# Designing a nanobody against a ribonuclease P protein

How can one binder satisfy both exposed hydrophobic side chains and a cluster of positive charges? This site on the ribonuclease P protein component from Chloroflexota offers both. Nonpolar groups favor being covered, while arginines give up water at a cost unless polar partners replace it.

Target sequence: MKKELRIRKPLDFSHVYTNGRSWVNGLLVLKALHVDNSHESRFGFTVARRTGNTVVRNTVKRRLRESVRHTLVKDGWDMIFVARQKAAVVSYQELRDAVQSILSKANLLTIDRQEKT

Starting nanobody (VHH): QVKLEESGGGSVQTGGSLRLTCAASGRTFGIFVMGWFRQAPGKEREFVSGIDLIRNSTGYADSVKGRFTISRDNAKNTVDLQMNSLKPEDTAIYYCAAGDVDADTRSPKDMDYWGQGTQVTVSS

The two are predicted to dock like this:
């Protein structure tokens, strides 16, 4: 089981917001900045303030983090996922599908282990 | 805890220019839209211009389109409003506002944070 690496420093978040590219779907915003191909990717997670109270937002953030942890992504990037307001009222599977979709849009998915059987 | 501070207001004659600056400080990671609203005496607060910080798309009220330009400086967490060809009807208190990723930049009700305002006066 591989631990996800987290973006911790406010300056590193600012670099991604300032210099990164953005993608949007109905549930998420993704901001991503290429750092170095030899570097493990790092992840940040935020939730839109209008989503709800602290309990609701923390629950959404936890589900979002879990969804991303189970997704195979390219290395070399700092990626920030922002859950939009609607992410609080969808199923976990819908949230996982949205994570897959936005990463596919960004061309940040790695090769899946998809077998014909 | 986000704080918005406006600067650059003042008095000019008709046809003049002013540049307003809004500086955001504090935990700004939750800000995804910023904009300018104005309120003249006896009138409701109205949208002037806004910017979506994710897509870098901008919007303008019809009354200011072509005369005002909104821009951002990512390094300084500032949003500027360049106001050219000013008219007496542009006289108002100008407020900076900010909202989350789902906020409508044109809607004051969607904005979570407001500055204290800066006076702009355009004389004949």
């Amino acid at each position: 089981m591989k631990k996800e690496l987290r973006i911790r420093k406010p300056l590193d978040f600012s670099h991604v917001y300032t210099n990164g590219r953005s993608w949007v779907n109905g549930l998420l915003v993704l901001k991503a900045l290429h750092v170095d191909n030899s570097h493990e990717s790092r992840f940040g997670f935020t939730v839109a303030r209008r989503t709800g109270n602290t309990v609701v937002r923390n629950t959404v953030k936890r589900r979002l983090r879990e969804s991303v942890r189970h997704t195979l992504v390219k290395d070399g990037w700092d990626m920030i996922f922002v859950a939009r307001q609607k992410a609080a009222v969808v199923s976990y599977q819908e949230l996982r599908d949205a994570v897959q979709s936005i990463l596919s849009k960004a061309n940040l998915l790695t090769i899946d282990r998809q077998e014909k059987t | 805890q986000v704080k918005l501070e406006e600067s650059g207001g003042g008095s000019v004659q008709t046809g003049g220019s002013l540049r307003l600056t809004c500086a955001a400080s504090g935990r700004t990671f939750g800000i995804f839209v910023m904009g300018w609203f104005r309120q003249a005496p006896g009138k409701e607060r109205e949208f002037v211009s806004g910017i979506d910080l994710i897509r870098n798309s901008t919007g303008y009220a019809d009354s200011v389109k072509g005369r005002f330009t909104i821009s951002r400086d990512n390094a300084k967490n500032t949003v500027d409003l360049q106001m050219n060809s000013l008219k007496p009807e542009d006289t108002a208190i100008y407020y900076c506002a900010a909202g989350d990723v789902d906020a409508d930049t044109r809607s004051p009700k969607d904005m979570d944070y407001w500055g204290q305002g800066t006076q702009v006066t355009v004389s004949s």

Residues are numbered sequentially along each chain, not by an antibody scheme. Every structure and binding outcome here comes from a predictive model rather than an experiment. Each round mutates the parent sequence, the best binder so far, and is compared with it.

## Round 1: Arg55Tyr/Asp102Gly/Asp112Glu

What happens with tyrosine in CDR2, and glycine and a longer acid in CDR3?

Prediction: Affinity is predicted to fall sharply, and no reliable pose emerges. In the parent, binder Asp102 forms a salt bridge with target Arg84 and hydrogen-bonds to the target's Gln85 backbone. Glycine has no side chain to offer, a plausible cause, although the other mutations may contribute. The starting sequence stays.

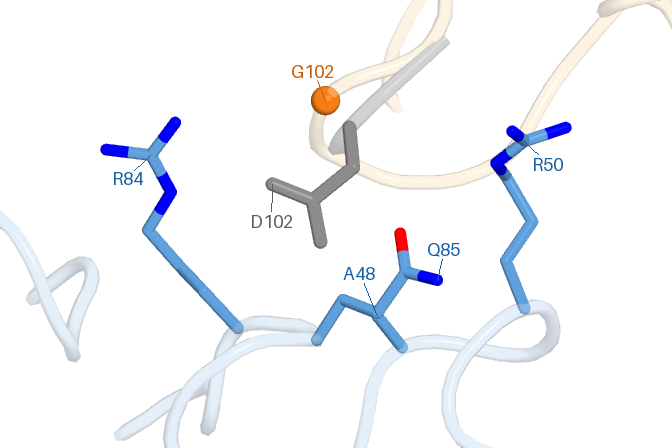
Asp102Gly laid onto the parent's pose near target Arg50, Arg84 and Gln85, with the old side chain gray, the new residue orange and the target blue. The close-ups each come from a single predicted structure, whose polar contacts are dashed; the text goes by what most predictions agree on, which may be fewer bonds.

## Round 2: Ile54Trp

How does a large aromatic fare in CDR2?

Prediction: The variant underperforms in silico and is dropped. Binder Ile54 rests on target Val29, whereas tryptophan lies against target Val24. Binder Asp100 also loses its salt bridge to target Arg50, suggesting that the bulk disturbs the fit beyond CDR2.

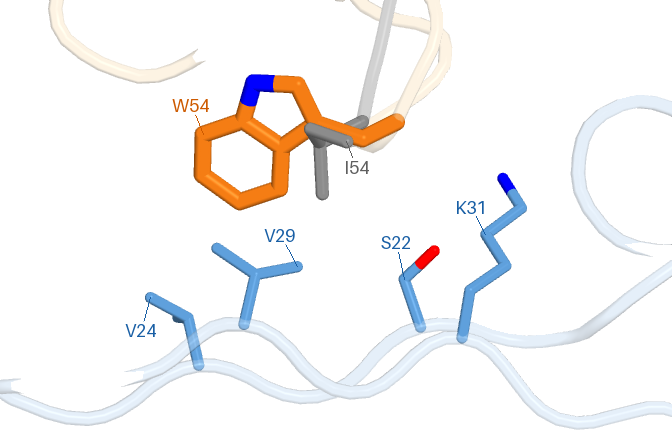
Ile54Trp with target Ser22, Val24, Val29 and Lys31.

## Round 3: Phe29Trp/Val101Pro/Met111Tyr

What does a larger CDR1 ring do alongside proline and tyrosine in CDR3?

Prediction: This is a better predicted binder and becomes the parent sequence. Binder Trp29 keeps phenylalanine's contacts with target Phe13 and Tyr17 and also reaches target Pro10. Binder Pro101 stays on target Val29 but leaves Arg84, and binder position 111 has no stable contact either way. Broader hydrophobic coverage may help, but this round cannot apportion credit.

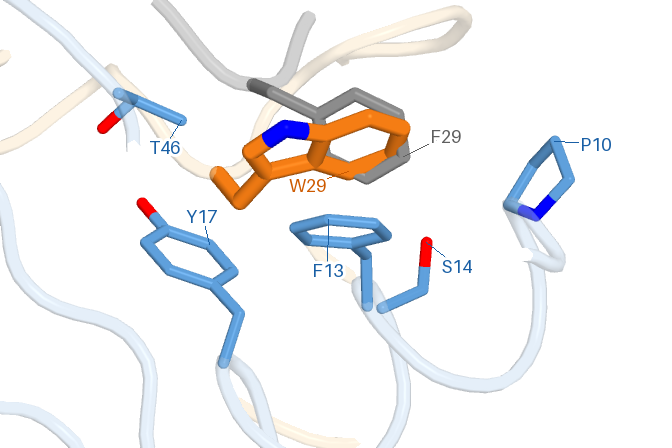
Phe29Trp with target Pro10, Phe13, Tyr17 and Thr46.

## Round 4: Ile31Ala/Leu53Ala/Asp110Asn

What follows from trimming CDR1 and CDR2 side chains and neutralizing a CDR3 acid?

Prediction: Predicted affinity falls steeply, with no dependable pose, so the parent stays. Asparagine cannot reproduce binder Asp110's salt bridge to target Arg50. Binder Ile31 hydrogen-bonds to target Tyr17 through backbone, which alanine retains, although either alanine could alter loop shape.

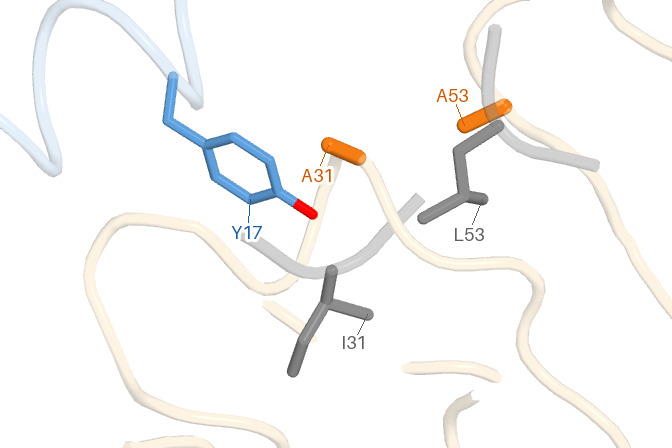
Ile31Ala/Leu53Ala laid onto the parent's pose beside target Tyr17.

## Round 5: Ile31Val/Arg55Lys/Asp100Asn

How does the binder respond to a look-alike substitution in each CDR?

Prediction: It is a much poorer predicted binder, cannot be placed with confidence, and is set aside. Valine stays hydrophobic and lysine positive, but asparagine removes the charge that pairs binder Asp100 with target Arg50. That makes it the likeliest, though unproven, cause.

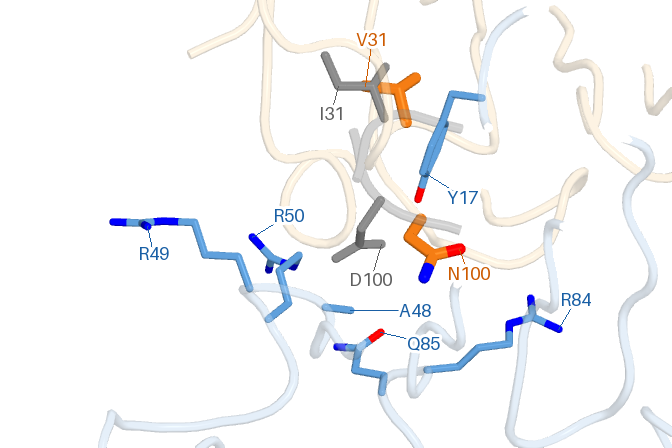
Asp100Asn/Ile31Val with target Tyr17, Ala48 and Arg50.

## Round 6: Trp29Phe/Asn56Gly/Pro101Val

What if two starting residues return, together with a CDR2 glycine?

Prediction: The variant underperforms in silico, leaving the parent in place. Binder Phe29 touches target Tyr17 and Thr46 but misses Pro10 and Phe13. Binder Val101 regains target Arg84, yet the binder's Asp100 loses its salt bridge to target Arg50. Neither residue at binder position 56 makes lasting contact.

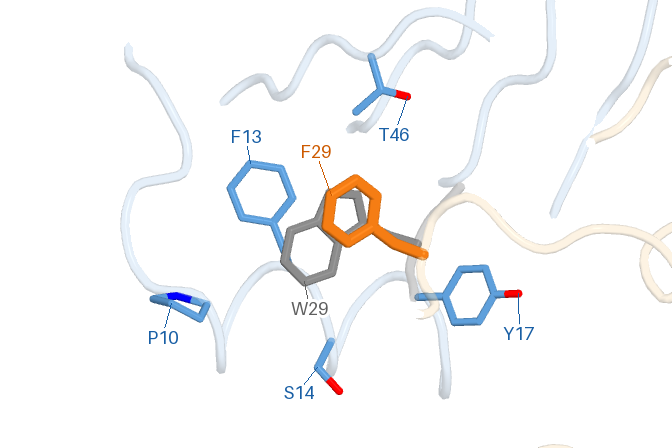
Trp29Phe with target Pro10, Phe13, Tyr17 and Thr46.

## Round 7: Thr28Ile

How does exchanging a CDR1 hydroxyl for hydrocarbon play out?

Prediction: Predicted affinity rises, and Ile28 is carried forward. Binder Thr28 only grazes target Tyr17, while isoleucine packs against it, probably covering more of the ring. Binder framework residue Asn77 also gains a hydrogen bond to target Thr18.

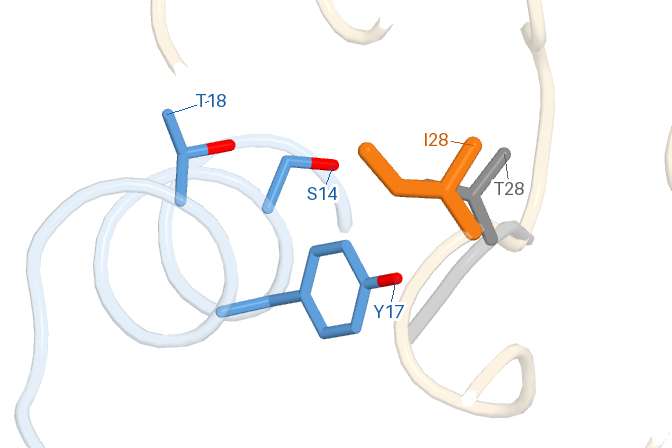
Thr28Ile with target Ser14, Tyr17 and Thr18.

## Round 8: Gly26Leu/Ile28Met/Tyr113Phe

What comes of leucine and methionine in CDR1, with phenylalanine in CDR3?

Prediction: This is a far poorer predicted binder with no trustworthy pose, and it is discarded. In the parent, binder Gly26 and Tyr113 merely brush target Ser14 and Arg49, respectively. Leucine may crowd or reshape CDR1, or flexible methionine may sit less well on target Tyr17.

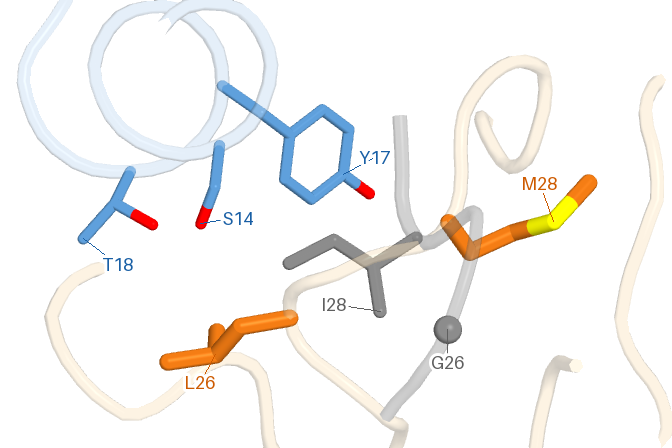
Ile28Met/Gly26Leu with target Ser14, Tyr17 and Thr18.

## Round 9: Leu53Met/Asp102Arg

What is the effect of a CDR3 charge reversal paired with a CDR2 methionine?

Prediction: Predicted affinity falls markedly, so the parent stands. Binder Arg102 loses aspartate's bonds to target Arg84 and Gln85 and brings positive charge close to target Arg50. A new salt bridge from binder Asp112 to that arginine apparently cannot compensate. Binder Met53, like leucine, only skims target Tyr17.

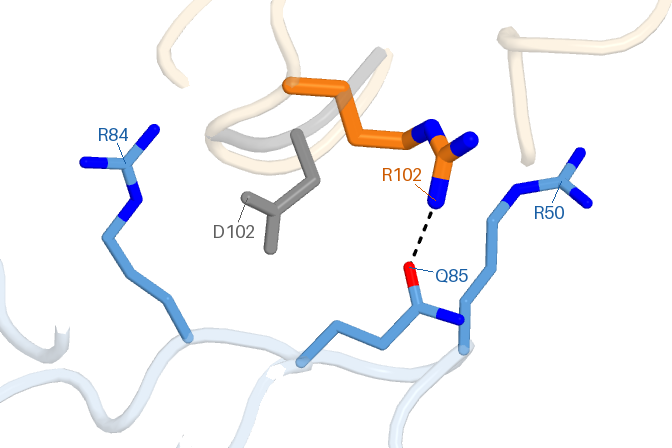
Asp102Arg with target Arg50, Arg84 and Gln85.

## Round 10: Arg55Ser/Pro101Arg/Asp110Leu

What if CDR2 loses an arginine, while CDR3 gains one and swaps an acid for leucine?

Prediction: The variant underperforms badly in silico, yields no credible pose, and is dropped. Serine removes a positive charge near target Arg84. However, arginine replaces the binder proline on hydrophobic target Val29, and leucine removes an acid beside target Arg50. Either could outweigh that relief.

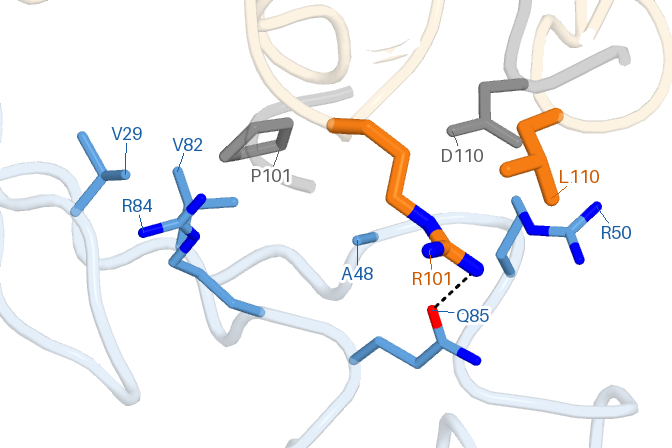
Pro101Arg/Asp110Leu with target Val29, Arg50 and Arg84.

## Round 11: Ile28Thr/Pro101Val

How do the starting residues at these positions compare now?

Prediction: They make a poorer predicted binder, and the parent is kept. Binder Thr28 again has little contact with target Tyr17, and the hydrogen bond from binder Asn77 to target Thr18 disappears, mirroring round 7. Binder Val101 adds contact with target Arg84, but its own effect cannot be separated.

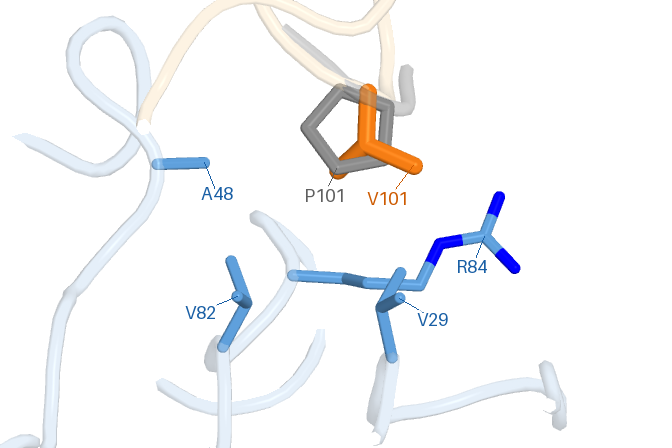
Pro101Val with target Val29, Ala48, Val82 and Arg84.

## Round 12: Phe32Tyr/Pro101Ala/Asp102Phe

What results from a CDR1 hydroxyl plus alanine and phenylalanine in CDR3?

Prediction: Predicted affinity falls a long way, and nothing is carried forward. Binder residues 32 and 101 both lose target Val29. Binder Phe102 leans on target Val29 and Arg84 but loses aspartate's salt bridge and hydrogen bonds. Nonpolar contact seems a poor substitute here.

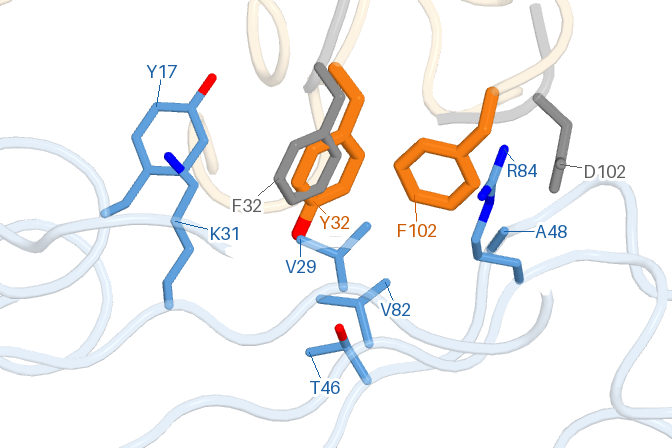
Asp102Phe/Phe32Tyr with target Tyr17, Val29, Val82 and Arg84.

## Round 13: Trp29Phe/Arg55Glu/Ser107Arg

How does a smaller CDR1 ring combine with charge changes in CDR2 and CDR3?

Prediction: The variant is a much poorer predicted binder, so the parent remains. Binder Phe29 loses target Pro10. Binder Glu55 removes the like charge near target Arg84 but only brushes target Val24. Binder Arg107, like serine, finds no steady partner, and the contacts alone do not explain so large a drop.

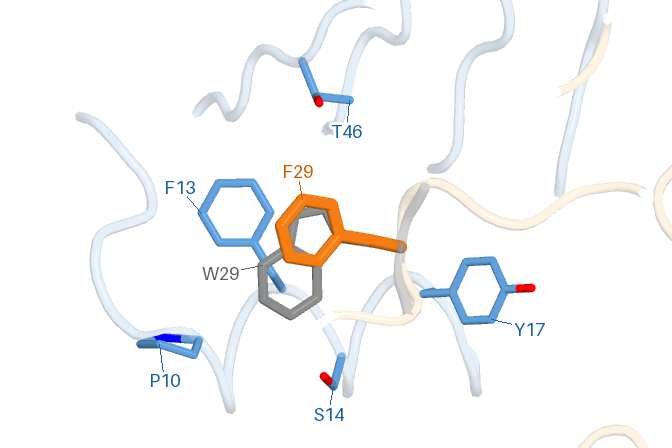
Trp29Phe with target Pro10, Phe13, Tyr17 and Thr46.

## Round 14: Trp29Phe

What does this mutation do alone?

Prediction: Predicted affinity falls sharply and the pose becomes uncertain, so Trp29 stays. In the parent it spans target Pro10, Phe13, Tyr17 and Thr46, an area that phenylalanine is probably too small to cover. Other designs with Phe29 do hold a pose, so the severity appears to depend on context.

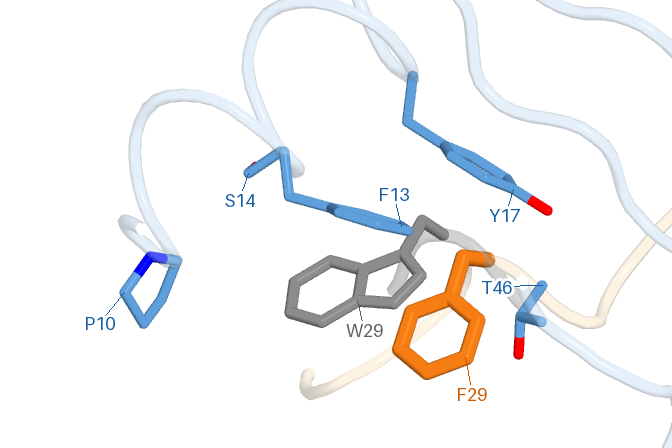
Trp29Phe with target Pro10, Phe13, Ser14, Tyr17 and Thr46.

## Round 15: Ile28Val/Ile31Phe/Asp110Glu

What happens when CDR1 hydrophobes are resized and a CDR3 acid is lengthened?

Prediction: The variant underperforms by a wide margin in silico and is not kept. Binder Val28 and Phe31 preserve the contacts with target Tyr17. Binder Glu110 retains its charge but hardly reaches target Arg50, and binder Asp102 shifts its packing from target Gln85 to Arg84. Placement may matter as much as charge.

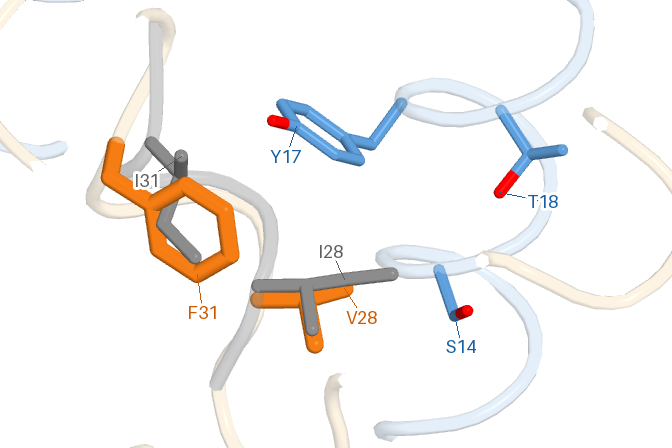
Ile28Val/Ile31Phe with target Ser14, Tyr17 and Thr18.

## Round 16: Leu53Tyr/Tyr113Asn

What follows when CDR2 gains a tyrosine and CDR3 loses one?

Prediction: The variant outperforms its parent in silico and replaces it. Binder Tyr53 only grazes target Tyr17, as leucine does, while binder Asn113 gives up a faint contact with target Arg49. These contacts do not explain the gain, and neither mutation is tested alone.

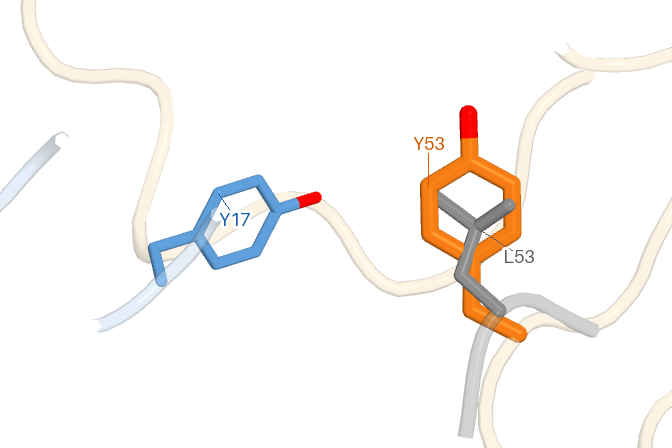
Leu53Tyr beside target Tyr17.

## The resulting design

The best design carries Thr28Ile/Phe29Trp/Leu53Tyr/Val101Pro/Met111Tyr/Tyr113Asn. It is a far better predicted binder than the start, with a confidently modelled interface.

Final sequence: QVKLEESGGGSVQTGGSLRLTCAASGRIWGIFVMGWFRQAPGKEREFVSGIDYIRNSTGYADSVKGRFTISRDNAKNTVDLQMNSLKPEDTAIYYCAAGDPDADTRSPKDYDNWGQGTQVTVSS

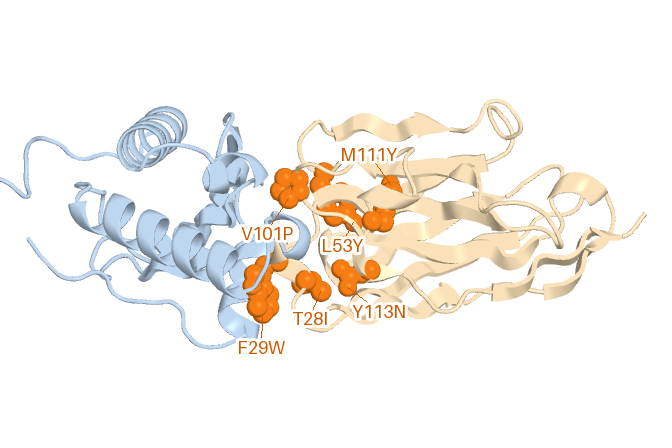
The whole final complex, target pale blue and binder pale orange, with side chains that differ from the start as orange spheres.

## What this target wants from a binder

The predictions favor hydrophobic coverage around target Tyr17, with the clearest evidence for tryptophan at binder position 29 and isoleucine at 28. Binder Phe32 extends that coverage to target Val29 and Val82, while binder Ile54 and Pro101 rest on target Val24 and Val29, respectively.

On the charged side, they favor short acids: binder Asp100 and Asp110 paired with target Arg50, and binder Asp102 with target Arg84 and the Gln85 backbone. Every variant replacing one of these aspartates is a far poorer predicted binder, although each also carries other mutations.

The predictions argue against shrinking binder Trp29, putting tryptophan at binder position 54, and neutralizing, lengthening or reversing the CDR3 acids that meet the target's arginines.